Student: The target is a Rieske (2Fe-2S) protein from Actinomycetota bacterium.

Target sequence: MTYVLGGLADFPLDKATSVKAGGTSYVVVRSSEAPDDVCVVVNKCPHAGLSLTKGPRGEYADGVITCPWHNSRFDVCTGENLDWTPGVAGIAVPRWSRKLIAMGKSPAPLEVVAVTIEDGKVVIDP

Starting minibinder: NPEVEKFFDYIFKLVKRIFEQYLYYLENFDEDDEDDAEEYEQIMKMTRQQFLIVLIIAEAFLELNQ

Here is the predicted structure of the unmutated complex.
Amino acid sequence: MTYVLGGLADFPLDKATSVKAGGTSYVVVRSSEAPDDVCVVVNKCPHAGLSLTKGPRGEYADGVITCPWHNSRFDVCTGENLDWTPGVAGIAVPRWSRKLIAMGKSPAPLEVVAVTIEDGKVVIDP
Amino acid sequence: NPEVEKFFDYIFKLVKRIFEQYLYYLENFDEDDEDDAEEYEQIMKMTRQQFLIVLIIAEAFLELNQ
């Protein structure tokens, strides 16, 4: 099933935008360095399964999205985990407590979604 | 004692941020949104876990400074 997430102009440059299609929430990032393309991931942190965008401490900057809950960091285009559960609600925790916060979950990537730009529109076929 | 003050400031900041995150969720909760309804129980569980982590960190500090 294909979904149109929106036109390119609907996605502000250098910001993460959440959008829902087919019962699934996605994060779309449009970079000022490549404004005719986007990166799309499923809006779900692999640690606890919570939204990457529904929190005041979730952030996006320079290709990296930060989960608001335990502050894991990911490359938004490749899904690669860059840091795993380093904090709580935006506050760094002692290094020994990071394993406690991870709750036995090993580092895992975001789910990257293949995207096509068709006539200036962001199209996915999950 | 500067170390105790620094520790208290750190713990207060953690508690405040956890509570702010919980309040943010409540203020933006839409009971008619199925995603929000599915997440409610996990958010409550996560909030409890975060406060438990704060207590464990506080206990570790007290043992080191007894």
């Amino acid at each position: 099933m294909t979904y149109v997430l929106g036109g390119l102009a609907d996605f502000p440059l250098d910001k993460a935008t959440s959008v829902k299609a087919g019962g699934t929430s996605y994060v779309v990032v449009r970079s000022s360095e490549a404004p005719d393309d986007v990166c799309v991931v499923v809006n779900k942190c692999p640690h606890a399964g919570l939204s990457l965008t529904k929190g005041p401490r979730g952030e996006y900057a320079d290709g990296v999205i930060t989960c608001p809950w335990h502050n894991s960091r990911f490359d938004v285009c490749t899904g690669e985990n860059l840091d795993w559960t380093p904090g709580v609600a935006g506050i760094a925790v002692p290094r020994w407590s990071r394993k406690l916060i991870a709750m036995g979950k090993s580092p895992a990537p975001l789910e990257v979604v293949a995207v096509t730009i068709e006539d200036g529109k962001v199209v996915i076929d999950p | 004692n500067p170390e105790v003050e620094k520790f208290f400031d750190y713990i207060f900041k953690l508690v405040k941020r956890i509570f702010e995150q919980y309040l943010y969720y409540l203020e933006n909760f839409d009971e008619d949104d199925e995603d929000d309804a599915e997440e409610y129980e996990q958010i409550m569980k996560m909030t409890r876990q975060q406060f438990l982590i704060v207590l464990i960190i506080a206990e570790a500090f007290l043992e080191l400074n007894q």

Tutor: All the structures and outcomes here are computed predictions, not measurements.

Student: The first mutant has R17N and E39A. Binder Arg17 packs on target Arg57 and Ile91, while binder Glu39 pairs with target Lys54 and hydrogen-bonds to the Ser51 backbone. Can I order it without worrying about losing predicted binding?

Tutor: Yes, predicted binding improves greatly, making this the current lead. Asn17 hydrogen-bonds to target Arg57 and the Ala89 backbone, while Ala39 only grazes target Leu50. Removing the repulsion between two arginines probably helps, though the substitutions aren't tested separately.

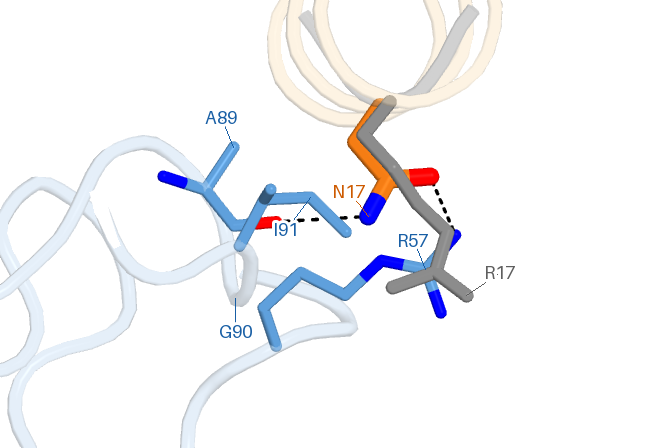
R17N beside target Arg57, Ala89 and Ile91, with the old side chain gray, the new one orange and target residues blue. Only one of the repeated predictions is pictured each time, with dashes for its possible hydrogen bonds; the text follows the consensus of the predictions, so the two can differ.

Student: Should L14F, E20A, A39G and A60K be avoided? On the target, Leu14 touches Val88 and Ile91, Glu20 forms a salt bridge with Arg57, Ala39 grazes Leu50, and Ala60 touches Trp96.

Tutor: As a set, yes: predicted binding drops. Phe14 also reaches target Val93 and Lys60 stays on Trp96, but Ala20 loses the salt bridge. That may be the cost, along with glycine loosening the second helix.

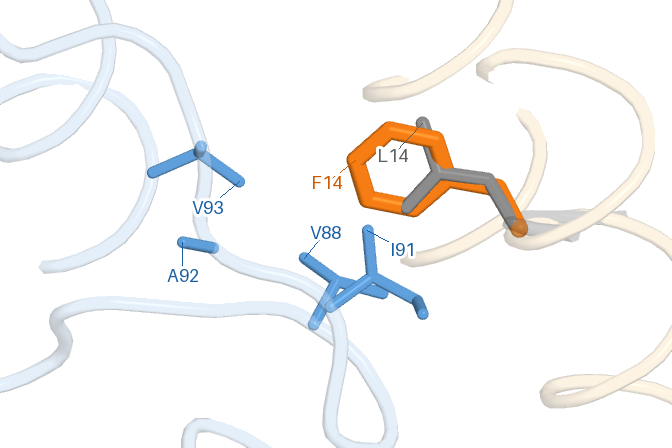
L14F with target Val88, Ile91 and Val93.

Student: Do Y10N, Y24E and A39G compromise modelled binding? Tyr10 packs on target Ile91 and bonds to the Ala92 backbone, Tyr24 lies across target Lys54, Gly55 and Pro56, and Ala39 brushes Leu50.

Tutor: Yes, severely, in the prediction. No reliable binding arrangement emerges, so the new contacts are unknown. Losing two broad rings that cover target loops is a plausible cause.

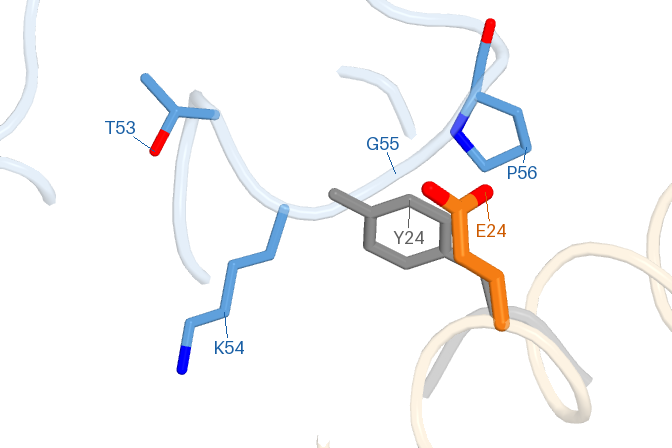
Y24E with target Lys54, Gly55 and Pro56.

Student: How does D36W, M46N, Q49A rank against the current lead? Asp36 pairs with target Lys54. Met46 touches target Ala48, Leu50, Trp69, His70 and Met103, and Gln49 bonds to His70 and touches Met103.

Tutor: The lead is predicted to bind more strongly. Trp36 finds no stable partner, and Ala49 hardly reaches target Met103. Asn46 bonds to target His70 but covers less of this largely nonpolar patch, so lost packing and the lost salt bridge may both count.

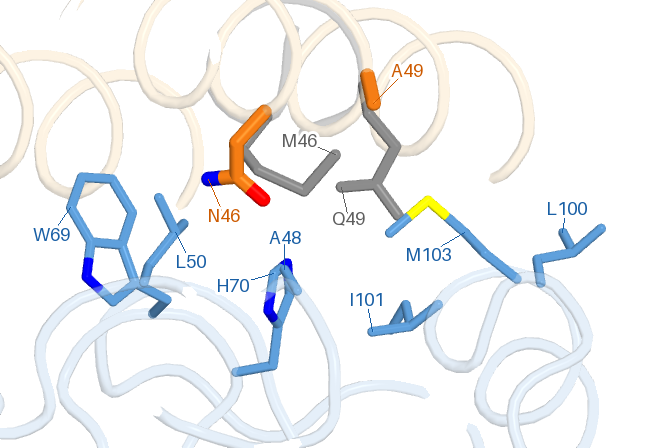
M46N and Q49A with target Leu50, Trp69, His70 and Met103.

Student: Would I18L, E20M, E34Q and Q42E make a stronger or weaker candidate? On the target, Ile18 touches Val88, Glu20 pairs with Arg57, Glu34 skims Lys20, and Gln42 touches Leu50 and bonds to the Ala48 backbone.

Tutor: Much weaker, the prediction suggests. Leu18 adds target Ala89 and Gln34 changes little, but binder Met20 and Asn17 both fail to hold target Arg57. Glu42 loses the backbone bond, perhaps because it lacks glutamine's hydrogen-bond donor.

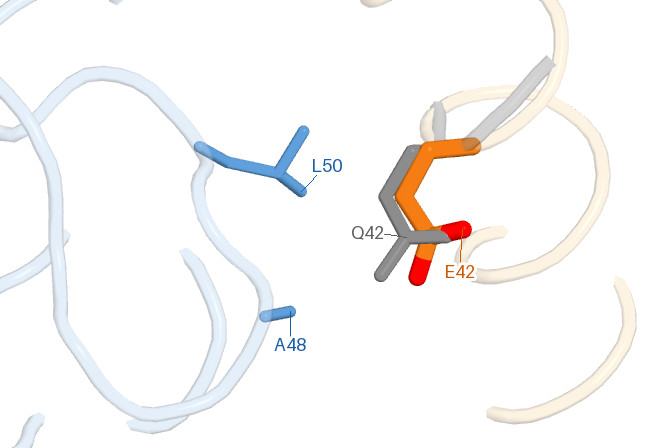
Q42E with target Ala48 and Leu50.

Student: Can I safely order E20D, A39V, Q49M and I53D? On the target side, Glu20 holds Arg57, Ala39 brushes Leu50, Gln49 meets His70 and Met103, and Ile53 packs on Leu100 and Ile101.

Tutor: No, predicted binding falls sharply. Asp20 keeps the charge but seems too short for the salt bridge. Val39 makes no lasting contact, and Met49 keeps only target Met103. Asp53 bonds to target His70 but puts a charge against Val88 and Ile101, which is probably costly.

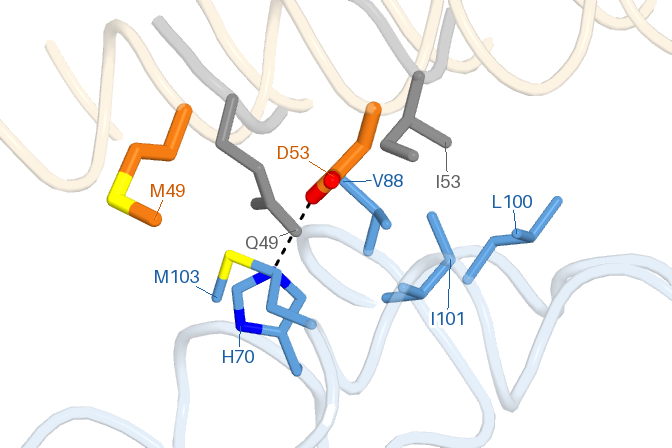
I53D and Q49M with target His70, Val88, Leu100, Ile101 and Met103.

Student: Should I avoid N17T, Q42S and I57H? Asn17 bonds to target Arg57 and Ala89, Gln42 bonds to target Ala48, and Ile57 rests on target Val93, Pro94 and Trp96.

Tutor: Together, yes. Predicted binding is far worse, with no trustworthy placement of the binder. Threonine and serine may not reproduce the amides' bonds, and histidine may be too polar for that patch.

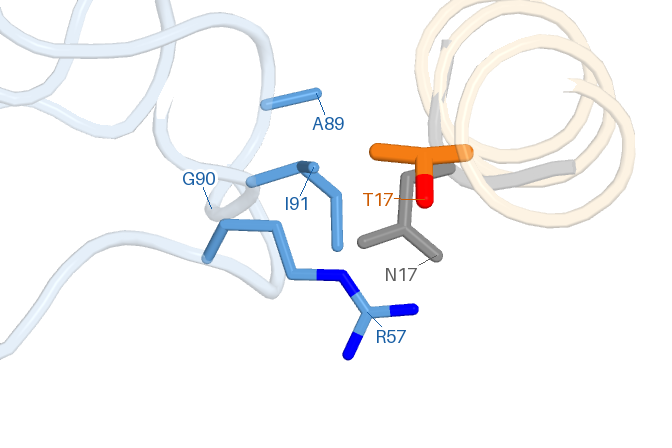
N17T, laid onto the earlier design's pose, with target Arg57, Ala89 and Ile91.

Student: Do D35S and A60Y compromise predicted binding? Asp35 grazes target Lys20, Gly23, Thr24 and Ser25, and Ala60 touches target Trp96.

Tutor: No, the mutant is predicted to roughly match the current lead, which stays. Ser35 still only skims the target, and Tyr60 meets the same Trp96. Neither gains a new partner, which may explain the tie.

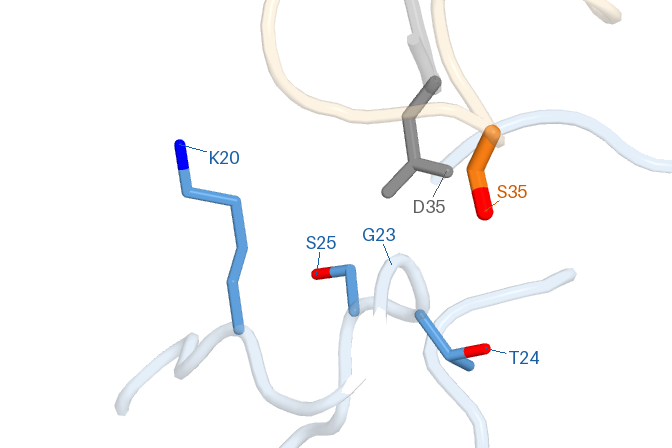
D35S with target Lys20, Gly23, Thr24 and Ser25.

Student: Which is predicted to bind more strongly, the current lead or N17D, Y24F, Q42M, Q50L? Asn17, Gln42 and Gln50 bond to the target backbone at Ala89, Ala48 and Trp69, respectively, and Tyr24 covers target Lys54 to Pro56.

Tutor: The lead, by a wide predicted margin. The mutant has no dependable pose to inspect. All four substitutions remove a hydrogen-bond donor, which may matter against exposed target backbone.

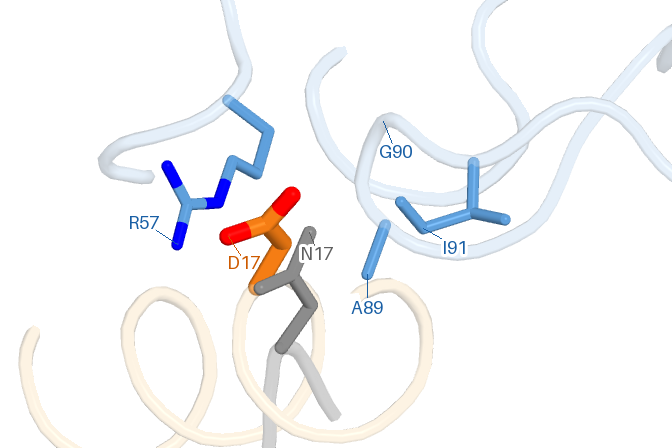
N17D, laid onto the earlier design's pose, with target Arg57, Ala89 and Ile91.

Student: Is Y10F, Y25M, A60K a stronger or weaker candidate? Tyr10 contacts target Ile91 and Ala92, Tyr25 packs on target Lys54 and Trp69, and Ala60 touches target Trp96.

Tutor: Weaker, by the prediction. Met25 and Lys60 keep those partners. Phe10 still packs on target Ile91 but has no hydroxyl for the Ala92 backbone, a likely contributor.

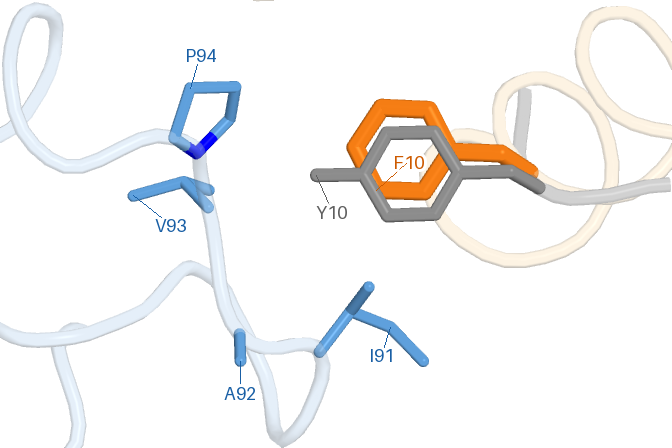
Y10F with target Ile91 and Ala92.

Student: Can I order I18M, Y24H, D33E and I56Y without losing predicted binding? On the target, Ile18 touches Val88, Tyr24 covers Lys54 to Pro56, Asp33 pairs with Lys20 and Lys54, and Ile56 packs on Trp96 and Leu100.

Tutor: No, a large drop is expected. Met18 keeps its contact and His24 even adds a bond to target Gly55. However, Glu33 holds only target Lys20, Tyr56 barely meets its partners, and binder Met46 and Gln50 lose their hold on target Trp69. The bulkier side chains may unseat the second helix.

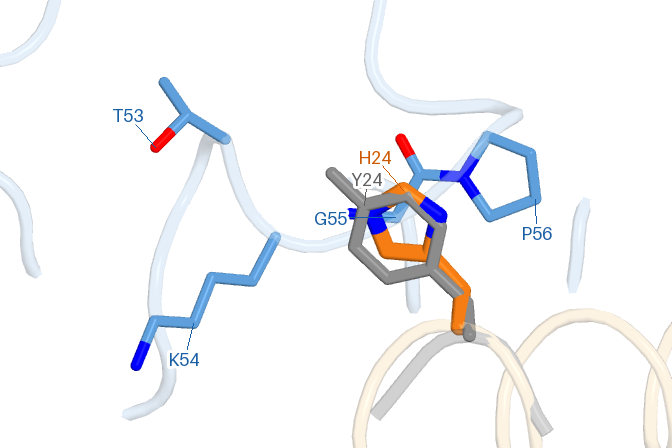
Y24H with target Lys54, Gly55 and Pro56.

Student: Should L14Y, I18V and Q21L be avoided? Leu14 touches target Val88 and Ile91, and Ile18 touches Val88. Gln21 bonds to the target's Lys54 backbone and packs on Pro68 and Trp69.

Tutor: In combination, yes: modelled binding falls. Tyr14 keeps its partners, but the smaller Val18 barely reaches target Val88, and Leu21 packs without a hydrogen bond. Binder Asn17 also loses its bond to target Arg57. These losses probably add up.

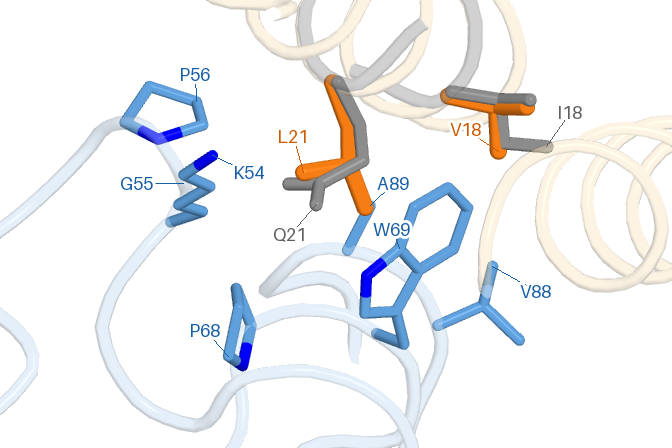
Q21L and I18V with target Lys54, Pro68, Trp69 and Val88.

Student: Do E20L, D35N, A39L and I57V compromise computed binding? Glu20 pairs with target Arg57, Asp35 and Ala39 only skim the target, and Ile57 packs on target Val93, Pro94 and Trp96.

Tutor: Yes, predicted binding suffers badly. Asn35 gains a bond to the target's Gly23 backbone and Leu39 grazes Gly49 and Leu50, but Leu20 loses the salt bridge and Val57 keeps only target Pro94. Those two losses are the likeliest causes.

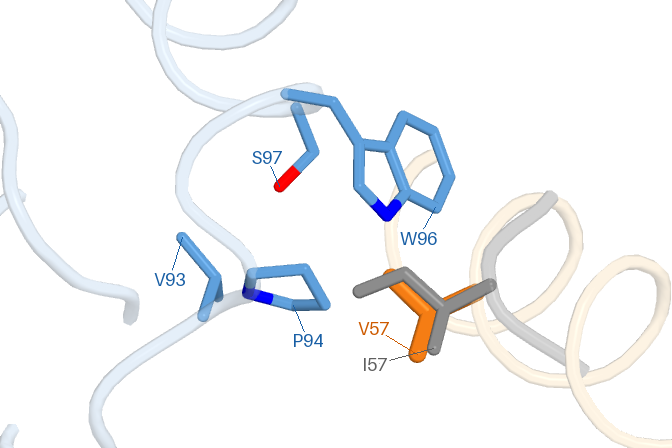
I57V with target Val93, Pro94 and Trp96.

Student: How does just E20S with I57V rank? Again, Glu20 holds target Arg57, and Ile57 covers target Val93, Pro94 and Trp96.

Tutor: The current lead is predicted to bind far more strongly. Ser20 hydrogen-bonds to target Arg57, and Val57 touches only Trp96. A neutral bond may not replace the charge pair, or valine may be too small, or both.

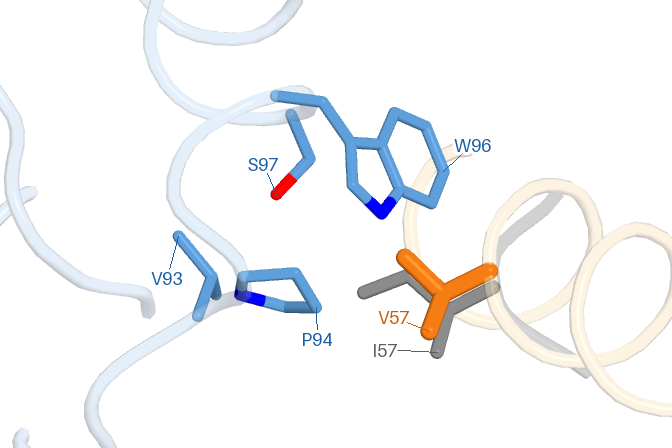
I57V with target Val93, Pro94, Trp96 and Ser97.

Student: Would Q21N, A39Q, M46V and I57F make a stronger or weaker candidate? On the target, Gln21 bonds to Lys54, Ala39 grazes Leu50, Met46 packs around Leu50, Trp69 and His70, and Ile57 covers Val93, Pro94 and Trp96.

Tutor: Stronger, the prediction says, so this becomes the current lead. Asn21 bonds to the target's Pro68 backbone, Gln39 packs on Leu50, and Val46 retains Leu50, Trp69 and His70. Phe57 keeps all three partners and adds target Ser97. Fuller coverage may help, but no substitution can be credited alone.

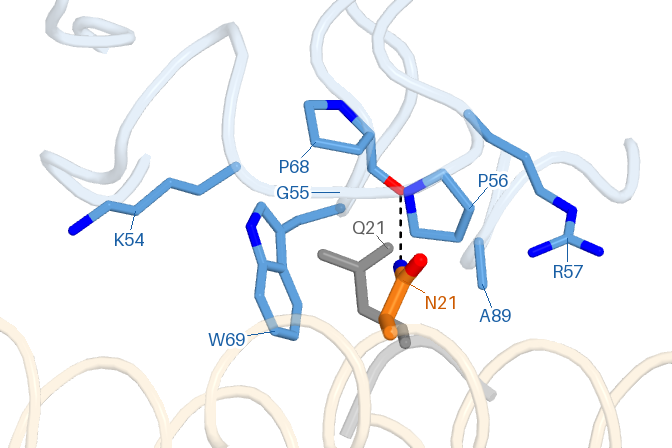
Q21N with target Lys54, Pro68 and Trp69.

Student: Can I order Y25F, D35E and I43V on top of that without losing predicted binding? Tyr25 now has no stable target contact, Asp35 skims target Lys20 and Ser25, and Ile43 packs on target Leu50 and Trp69.

Tutor: Yes, predicted binding improves, and the mutant takes the lead. Phe25 packs on target Lys54 and Trp69, and Val43 keeps both partners. Glu35 forms a salt bridge with target Lys20 and bonds to the Ser25 backbone. Its extra reach plausibly contributes.

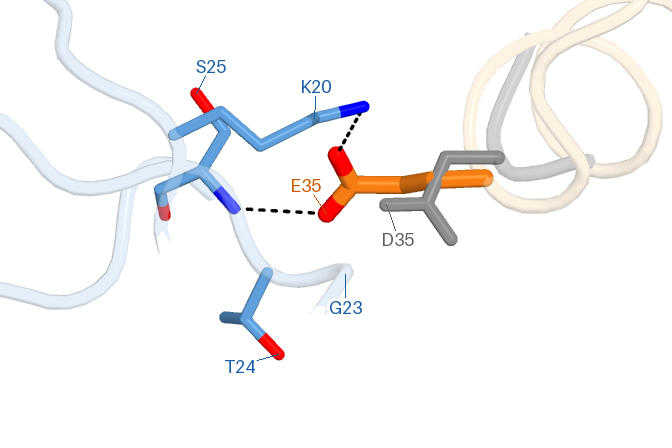
D35E with target Lys20 and Ser25.

Student: Which design is best overall?

Tutor: That last one, predicted to bind far better than the start, with a confidently modelled interface. It carries R17N, Q21N, Y25F, D35E, E39Q, I43V, M46V and I57F.

Final sequence: NPEVEKFFDYIFKLVKNIFENYLYFLENFDEDDEEDAEQYEQVMKVTRQQFLIVLIFAEAFLELNQ

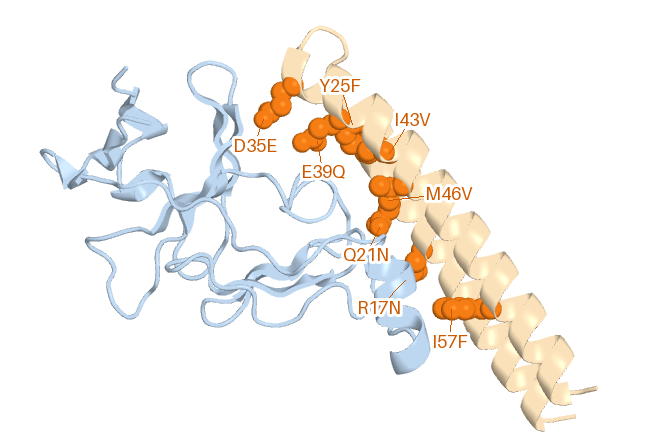
The final complex, with the target pale blue, the binder pale orange and side chains that differ from the start as orange spheres.

Student: What does this target want from a binder?

Tutor: Substitutions come in groups, so single positions remain inferences. The predictions favor nonpolar side chains on the target's greasy patches: binder Leu14 and Ile18 on Val88 and Ile91, Val43 and Val46 around Leu50, Ile53 and Ile56 on Ile101 and Leu100, and a large residue, Phe57, over Val93 to Ser97. Binder Tyr24 and Phe25 supply rings near target Lys54.

They also favor hydrogen bonds to the target backbone from binder Tyr10, Asn17, Asn21, Gln39, Gln42 and Gln50. Acids suit the target's positive charges: binder Glu20 for Arg57, Asp33 and Glu35 for Lys20, and Asp36 for Lys54.

Every mutant replacing binder Glu20, Tyr24 or Gln42 is predicted to bind worse. The predictions also argue against arginine at binder position 17, glycine at 39, a charge at 53 and a smaller side chain at 57.